User: The target is a bacterial peptidyl-prolyl cis-trans isomerase, and the binder is a nanobody, numbered sequentially along its chain.

Target: MKRIFSRRLALLLVAGIFSIAGCSDQPLIGGGGGETDTASGLVKTDILLGEGGVAAARRKVTVHYTGWLYDENAPENKGKKFDSSRDSGKPYSFQLGAGQVIKGWDVGVSGMKEGGRRTLTIPPGLGYGARGYSNMIPANATLIFDVEMLGVD

Starting binder: QVQLVESVGGLVQPGDSLRLSCAASGPTFSKYFVAWFRQVPGKEREFVSHIATDGFTKYADSVEGRFTISRDSAKRTVYLQMNTLAPEDTAAYYCAARDRYTLNYWDESRYDSWGQGTLVTVSS

Predicted complex (target, then binder):
């Protein structure tokens, strides 16, 4: 039981250390988070699980988001910011699973609950691919997004 | 806000070509991302084409290979060259503009400035 360990348990070298590594595959999967799709390379990391309605295909969702180019050398892997709904203060709404957004969002936002916050690492095949976009998104770019689910209709 | 005015559309025959223009007035035309949308009466408005500030272009699948978007900074104008027109291309065509990059350039809600629209009719 991981709660047996206090911060001071380092002093004890006590058994019950650590097998925590196995639990790292216990992602925040409660219906919407913490799963890694190694076949596609999409990584979902729930920062906060929500408590409200669940984002599912054909539902209208409303989010705040920020997107960066992925940079393994940057803090939290967040390189150059390229877009954010927070810059205007206007949330963004879309129909989930309808192709209104890049594929990495249709897959990666699914299962989020209202009030939740999730980080998505989106490989190029689920983003802008080999073409990228203008001088803003390079060819074959991996993207990272923070998404806050504000509403599910 | 930029003001946008589409050229007059028209009535054409299947297989014909037509070029629409979208003239912009106001400051800093070079900063605008411009798109064309169209609406068949009774249907949702749909994305047609997009051009970025640096000339990068995107097209809806239904028009790619037939339509070409371009811009002329000296004339402050964006063009939509429509080739091989078919009856299903009959719609009101709108140009729209935004002065900053956005993730979802195909989403009409991302555009702040809109033309009045112009009707293109492809007869049978």
């Amino acid at each position: 039981m991981k709660r047996i360990f206090s911060r001071r348990l380092a002093l004890l070298l006590v058994a019950g250390i650590f097998s925590i590594a196995g639990c790292s595959d216990q992602p925040l999967i409660g219906g919407g988070g913490g799963e890694t799709d190694t076949a596609s390379g999409l990584v979902k990391t729930d920062i906060l699980l929500g408590e409200g309605g669940v984002a599912a295909a054909r539902r209208k969702v409303t989010v705040h988001y920020t997107g960066w180019l992925y940079d393994e050398n940057a803090p939290e892997n967040k390189g150059k910011k390229f877009d954010s709904s927070r810059d205007s203060g206007k949330p963004y709404s879309f129909q989930l699973g309808a192709g209104q957004v890049i594929k990495g969002w249709d897959v990666g936002v699914s299962g989020m609950k209202e009030g939740g916050r999730r980080t998505l690492t989106i490989p190029p095949g689920l983003g802008y691919g080999a073409r990228g976009y203008s001088n803003m998104i390079p060819a074959n770019a991996t993207l990272i997004f923070d998404v806050e689910m504000l509403g599910v209709d | 806000q930029v003001q946008l005015v589409e050229s007059v559309g028209g009535l054409v025959q299947p297989g014909d070509s037509l070029r629409l223009s979208c003239a912009a007035s106001g400051p800093t035309f070079s900063k605008y991302f411009v798109a064309w949308f169209r609406q068949v009466p009774g249907k949702e408005r749909e994305f047609v084409s997009h051009i970025a500030t640096d000339g990068f272009t995107k097209y809806a699948d239904s028009v790619e290979g037939r339509f070409t978007i371009s811009r002329d900074s000296a004339k402050r104008t964006v063009y939509l060259q429509m080739n091989t027109l078919a009856p299903e291309d009959t719609a009101a065509y709108y140009c729209a503009a935004r002065d900053r990059y956005t993730l979802n350039y195909w989403d009409e809600s991302r555009y702040d400035s809109w033309g009045q629209g112009t009707l293109v009719t492809v007869s049978s």

Model: All structures and outcomes here are computed rather than measured, with each substitution judged by how a prediction model scores the interface.

User: What does R110G do in the binder's CDR3?

Model: It is a predicted loss. R110 hydrogen-bonds to target Y65 and rests against target Y92, and glycine has no side chain for either job. The variant has no reliable pose, so its contacts are unknown.

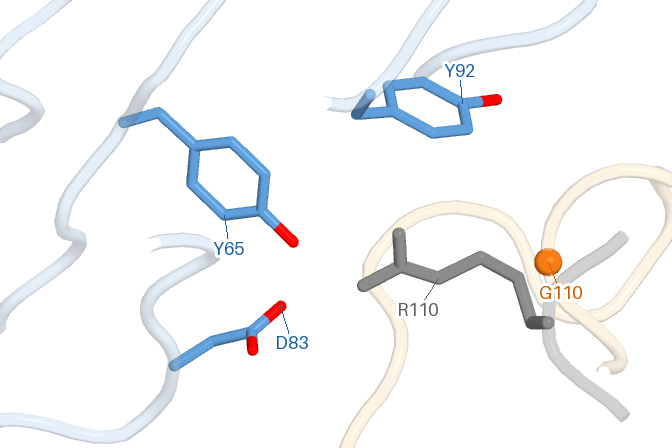
R110G near target Y65, D83 and Y92, with the old side chain gray, the new one orange and target residues blue. These views use one predicted model apiece and draw its polar contacts as dashes; the text follows the consensus of the predictions, so the two can differ.

User: What about F56V+S109G+R110Y?

Model: The calculation strongly disfavors it. Valine shrinks the CDR2 side chain covering target Y133 and S134, glycine removes a light touch on target K90 and Y92, and tyrosine replaces the bonded arginine. With no trustworthy pose, the blame cannot be divided.

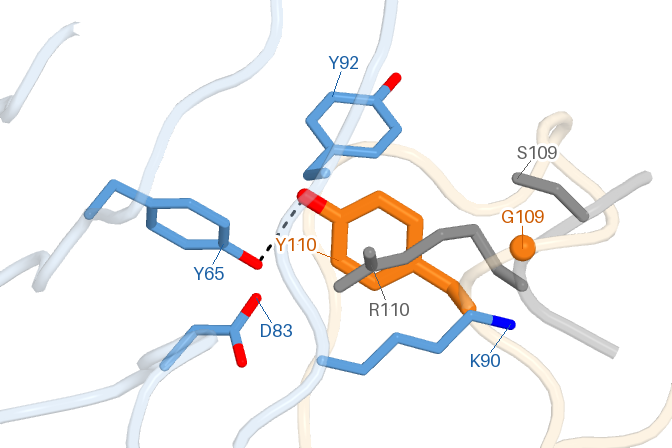
S109G and R110Y beside target Y65, K90 and Y92.

User: And R110H?

Model: It is inferior by the score, and its placement is uncertain. Histidine can hydrogen-bond, but may be too short to reach target Y65.

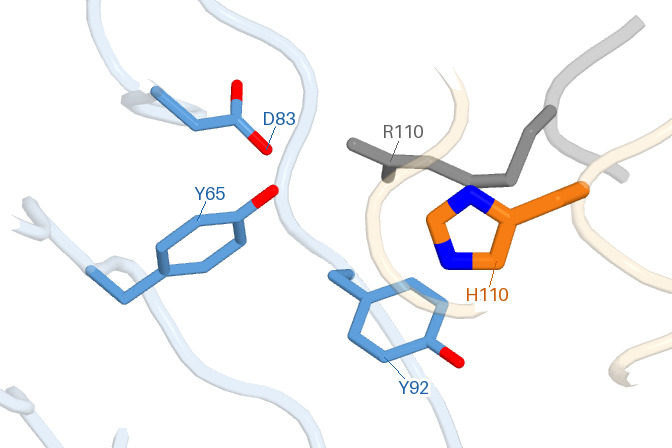
R110H with target Y65, D83 and Y92.

User: R110K?

Model: This is a large predicted loss, with no dependable pose. Lysine keeps the charge, so charge alone apparently cannot replace arginine's flat, hydrogen-bonding tip near target Y65 and Y92.

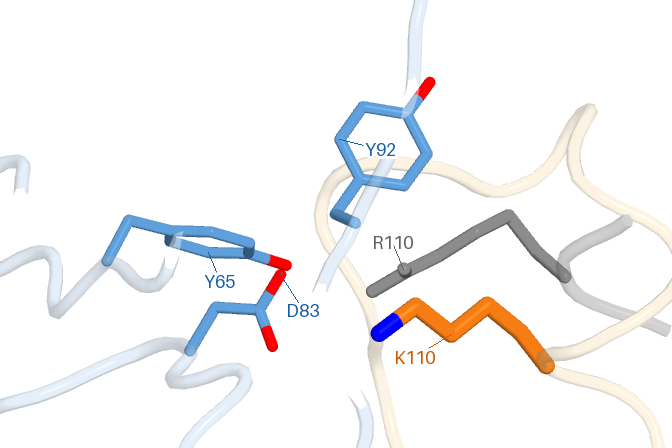
R110K near target Y65, D83 and Y92.

User: How does A52K fare in CDR2?

Model: It is expected to hurt badly. A52 just grazes target Y133 and S134. A long, charged lysine may not fit there, though no firm pose confirms this.

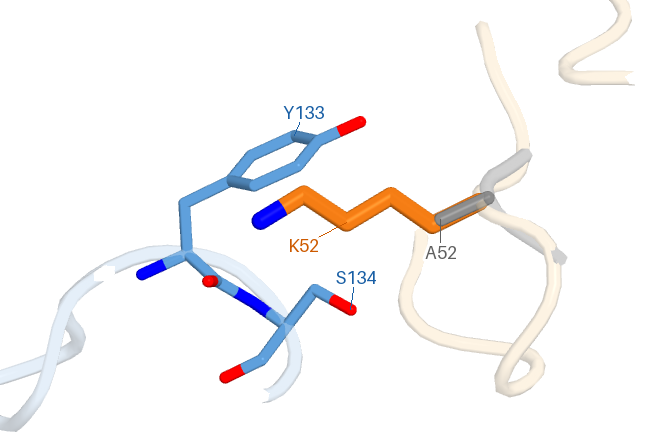
A52K overlaid on the reference pose, beside target Y133 and S134.

User: What happens with F56L?

Model: The variant is far inferior by the score and cannot be placed reliably. Leucine stays hydrophobic, which suggests that the flat ring matters for lying against target Y133 and S134.

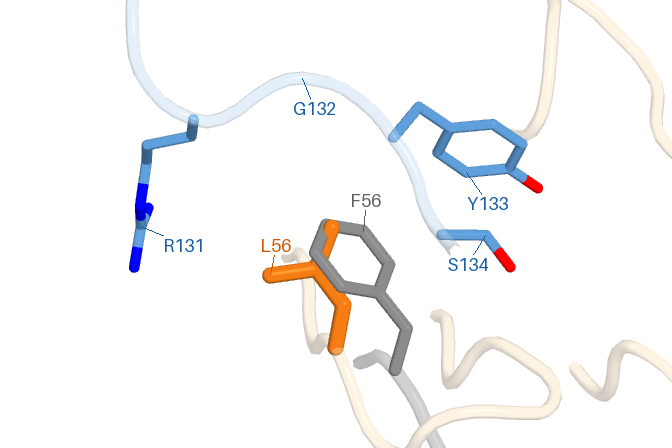
F56L alongside target R131, Y133 and S134.

User: D54M+L103Y+R110T?

Model: The predicted loss is large. The reference's hydrogen bonds from D54 to target S134 and from R110 to target Y65 are both at stake. Tyrosine also brings a hydroxyl to the hydrophobic pocket of target W105, Y128 and F145, where L103 sits. The pose is unresolved, and any of these could be responsible.

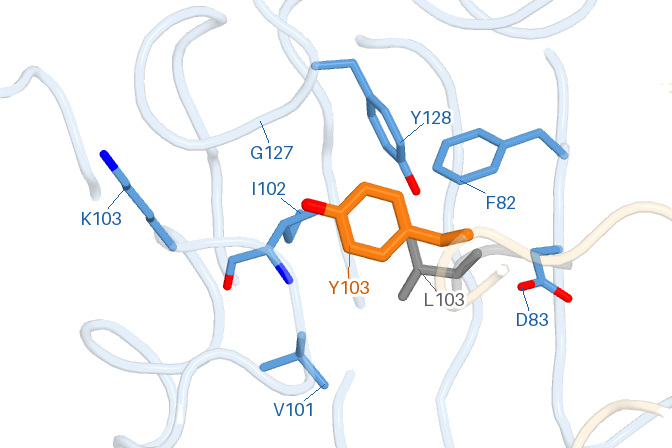
L103Y overlaid on the reference pose, among target F82, D83, I102 and Y128.

User: What about A52K+T57G?

Model: It is heavily disfavored by the calculation, with no credible pose. T57 has no consistent target contact, and A52K alone already fares very poorly, so this says little about the glycine.

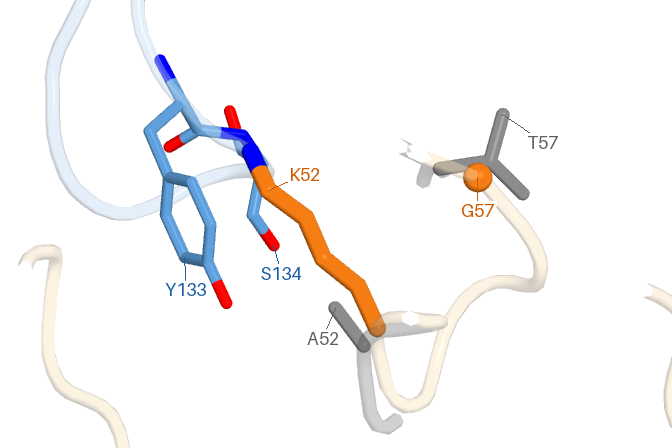
A52K+T57G overlaid on the reference pose, near target Y133 and S134.

User: And Y101W+N104Q in CDR3?

Model: The pair is expected to hurt. Binder Y101 lies against target F82, D83, Y133 and M136, while N104 hydrogen-bonds to target Y92 and touches target V101. Both replacements are larger and might crowd the site, but their placement is uncertain.

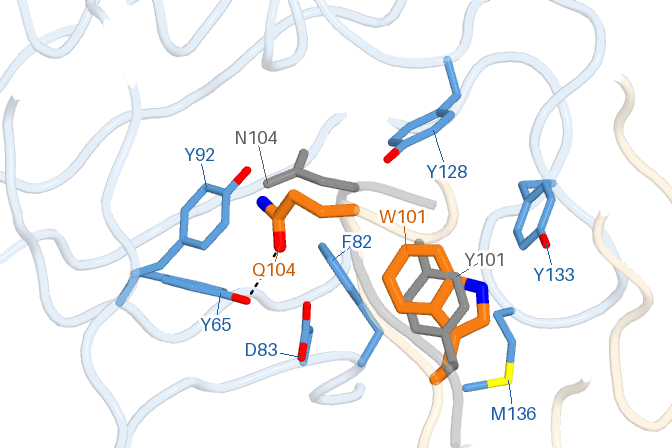
Y101W+N104Q with target F82, Y92, Y133 and M136.

User: What does D54N+F56Y+Y101F do?

Model: It is about level by the score, so the starting binder remains the reference. In a shifted pose, N54 bonds to the target backbone at R131 and S134, Y56 meets target Y128, R131 and Y133, and F101 trades target D83 for S134. Elsewhere, L103 loses target W105 and N104 loses its bond to target Y92. Gains and losses may simply cancel.

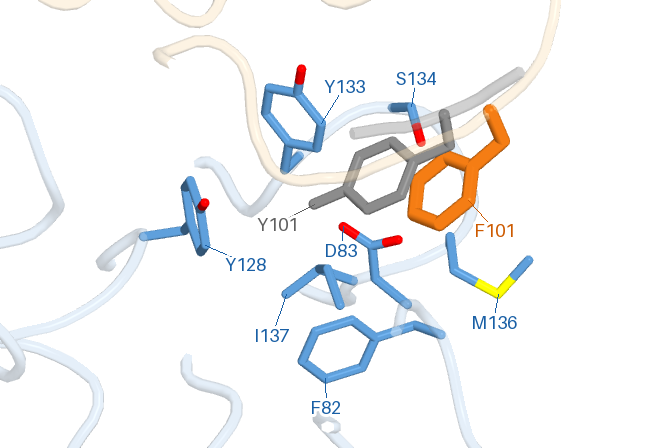
Y101F among target F82, D83, Y133, S134 and M136.

User: How about L103F+N104L+R110F?

Model: This is a predicted gain and becomes the reference. F103 keeps leucine's packing and its backbone bonds to target D83 and Y128, and adds contact with target Y65, F82 and I102, plausibly filling the aromatic pocket better. L104 and F110 give up hydrogen bonds but still lie against target Y92. Meanwhile binder R100 bonds to target Y65 and forms a salt bridge with D83, and binder Y101 loses several contacts. The credit belongs to the set.

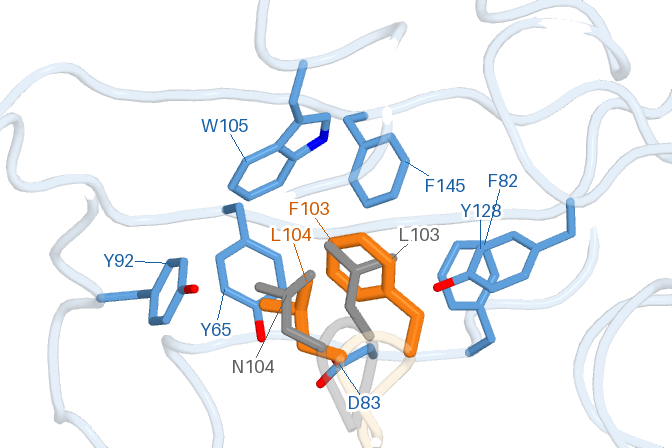
L103F and N104L amid target Y65, F82, Y92, W105, Y128 and F145.

User: What follows from F103D+L104D?

Model: A large predicted loss, with no settled pose. F103 occupies the pocket and L104 covers target Y92 and V101. Burying two negative charges against such nonpolar surfaces is probably costly.

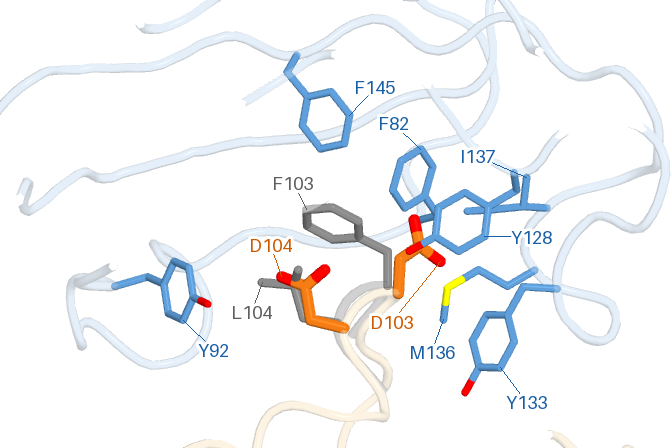
F103D+L104D overlaid on the reference pose, near target F82, Y92, Y128 and F145.

User: F33W+R100Q?

Model: It is far inferior by the score and has no reliable placement. F33, in CDR1, only brushes target Y133. R100 pairs with target D83 and hydrogen-bonds to target Y65, S88 and the S84 backbone. Either added bulk or lost charge could be the cause.

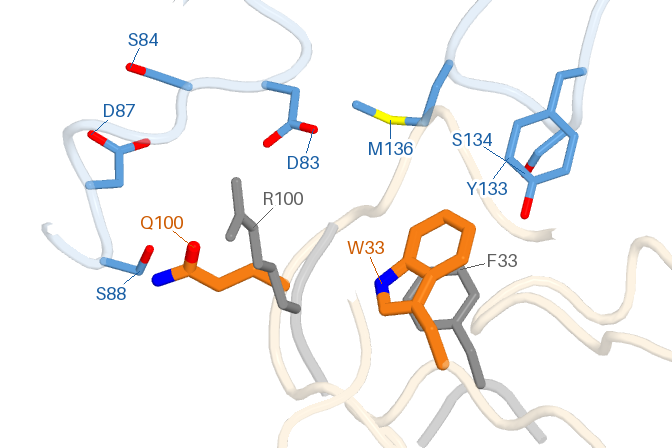
F33W+R100Q with target D83, S84, S88 and Y133.

User: And R100Y alone?

Model: The calculation strongly disfavors it, and the pose is uncertain. Tyrosine cannot form the salt bridge with target D83, suggesting that this reference relies on arginine's polar network.

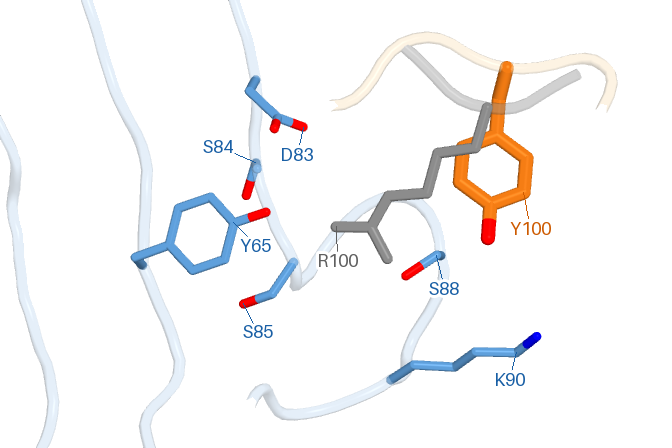
R100Y near target Y65, D83, S84 and S88.

User: What about reverting with F103L?

Model: That is expected to hurt badly, and leaves no convincing pose. This isolates position 103: alongside L104 and F110, phenylalanine is much preferred, probably because its ring reaches more of the pocket wall. The reference keeps F103.

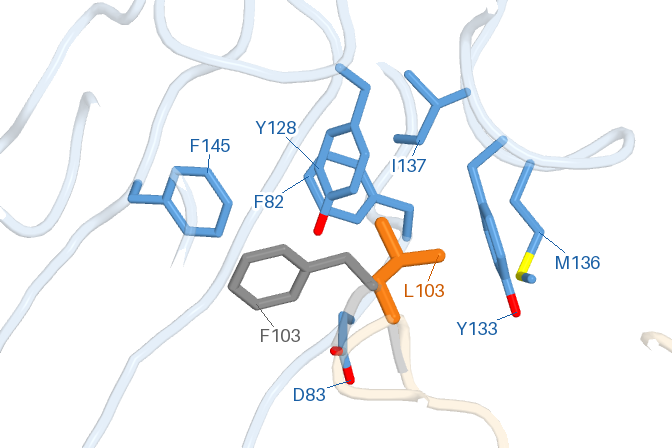
F103L among target F82, Y128 and F145.

User: What does Y105P do in CDR3?

Model: It brings a large predicted gain and is carried forward. Binder Y105 touches target Y128 and Y133, whereas proline touches only Y133. Binder Y101 regains target F82 and Y133, but R100 loses its links to target Y65 and D83. These contacts do not explain the gain; proline may stiffen the loop in a suitable shape.

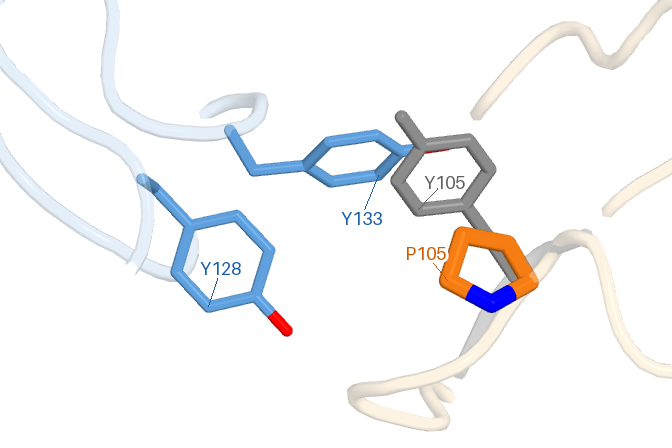
Y105P beside target Y128 and Y133.

User: Y101K+P105I+F110R?

Model: It is far inferior by the score, without a dependable pose. Lysine brings charge to target F82, Y133 and M136, isoleucine removes proline's constraint, and arginine replaces the ring on target Y92. Their effects cannot be separated.

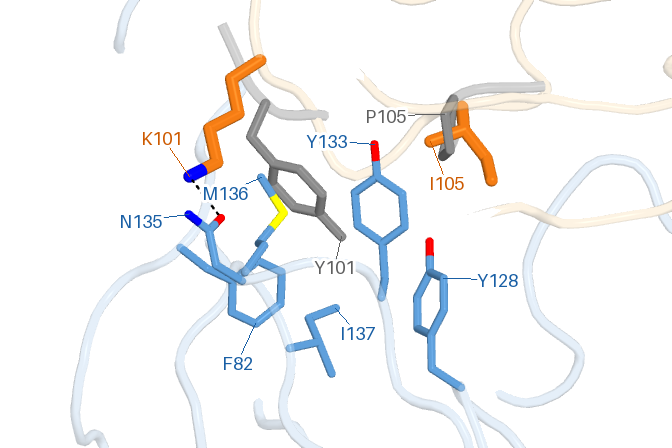
Y101K and P105I near target F82, Y128, Y133 and M136.

User: And K58I+Y101G?

Model: The pair is favored by the calculation and becomes the reference. I58, in CDR2, touches target Y133 as lysine did, but without the charge. Glycine gives up the packing on target F82 and Y133 and only skims target D83 and M136. The pose shifts, and F103 regains packing against target Y128. Removing bulk may let the loop settle, but neither substitution is tested alone.

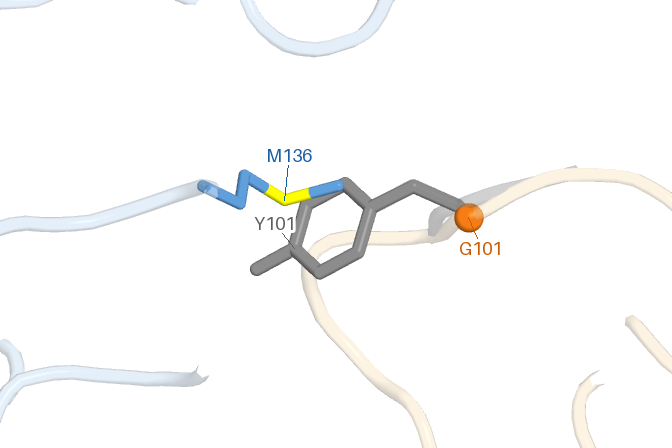
Y101G near target M136, with the earlier binder overlaid on the new pose.

User: Which design is best overall?

Model: The one carrying K58I+Y101G+L103F+N104L+Y105P+R110F. It is far superior to the start by the score, and its interface is predicted with confidence.

Final binder: QVQLVESVGGLVQPGDSLRLSCAASGPTFSKYFVAWFRQVPGKEREFVSHIATDGFTIYADSVEGRFTISRDSAKRTVYLQMNTLAPEDTAAYYCAARDRGTFLPWDESFYDSWGQGTLVTVSS

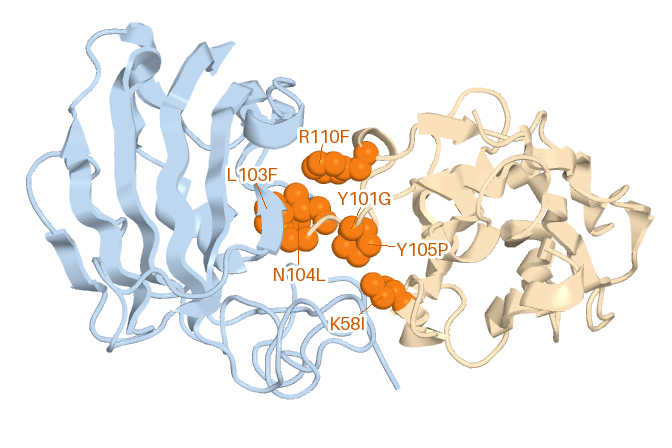
The final complex, with the target pale blue, the binder pale orange and side chains that differ from the start as orange spheres.

User: What does this target want from a binder?

Model: The predictions favor a CDR3 that puts phenylalanine at 103 into the pocket of target Y65, F82, I102, W105, Y128 and F145, with backbone bonds to target D83 and Y128. Proline at binder 105 has the other clear single-substitution support. Hydrophobic L104 and F110 on target Y92, and I58 with G101, are favored only as parts of combinations. Binder W106 and D107 add contacts around target Q100, though no variant tests them.

In CDR2, the predictions favor an aromatic residue at 56 against target Y133 and a small one at 52, while binder H50 and D54 hydrogen-bond to target Y133 and S134.

They disfavor aspartates at 103 and 104 together, lysine at 52, and leucine in place of F56 or F103. Replacing R100 or R110 alone also costs where it holds a polar network, although the best design does without those bonds.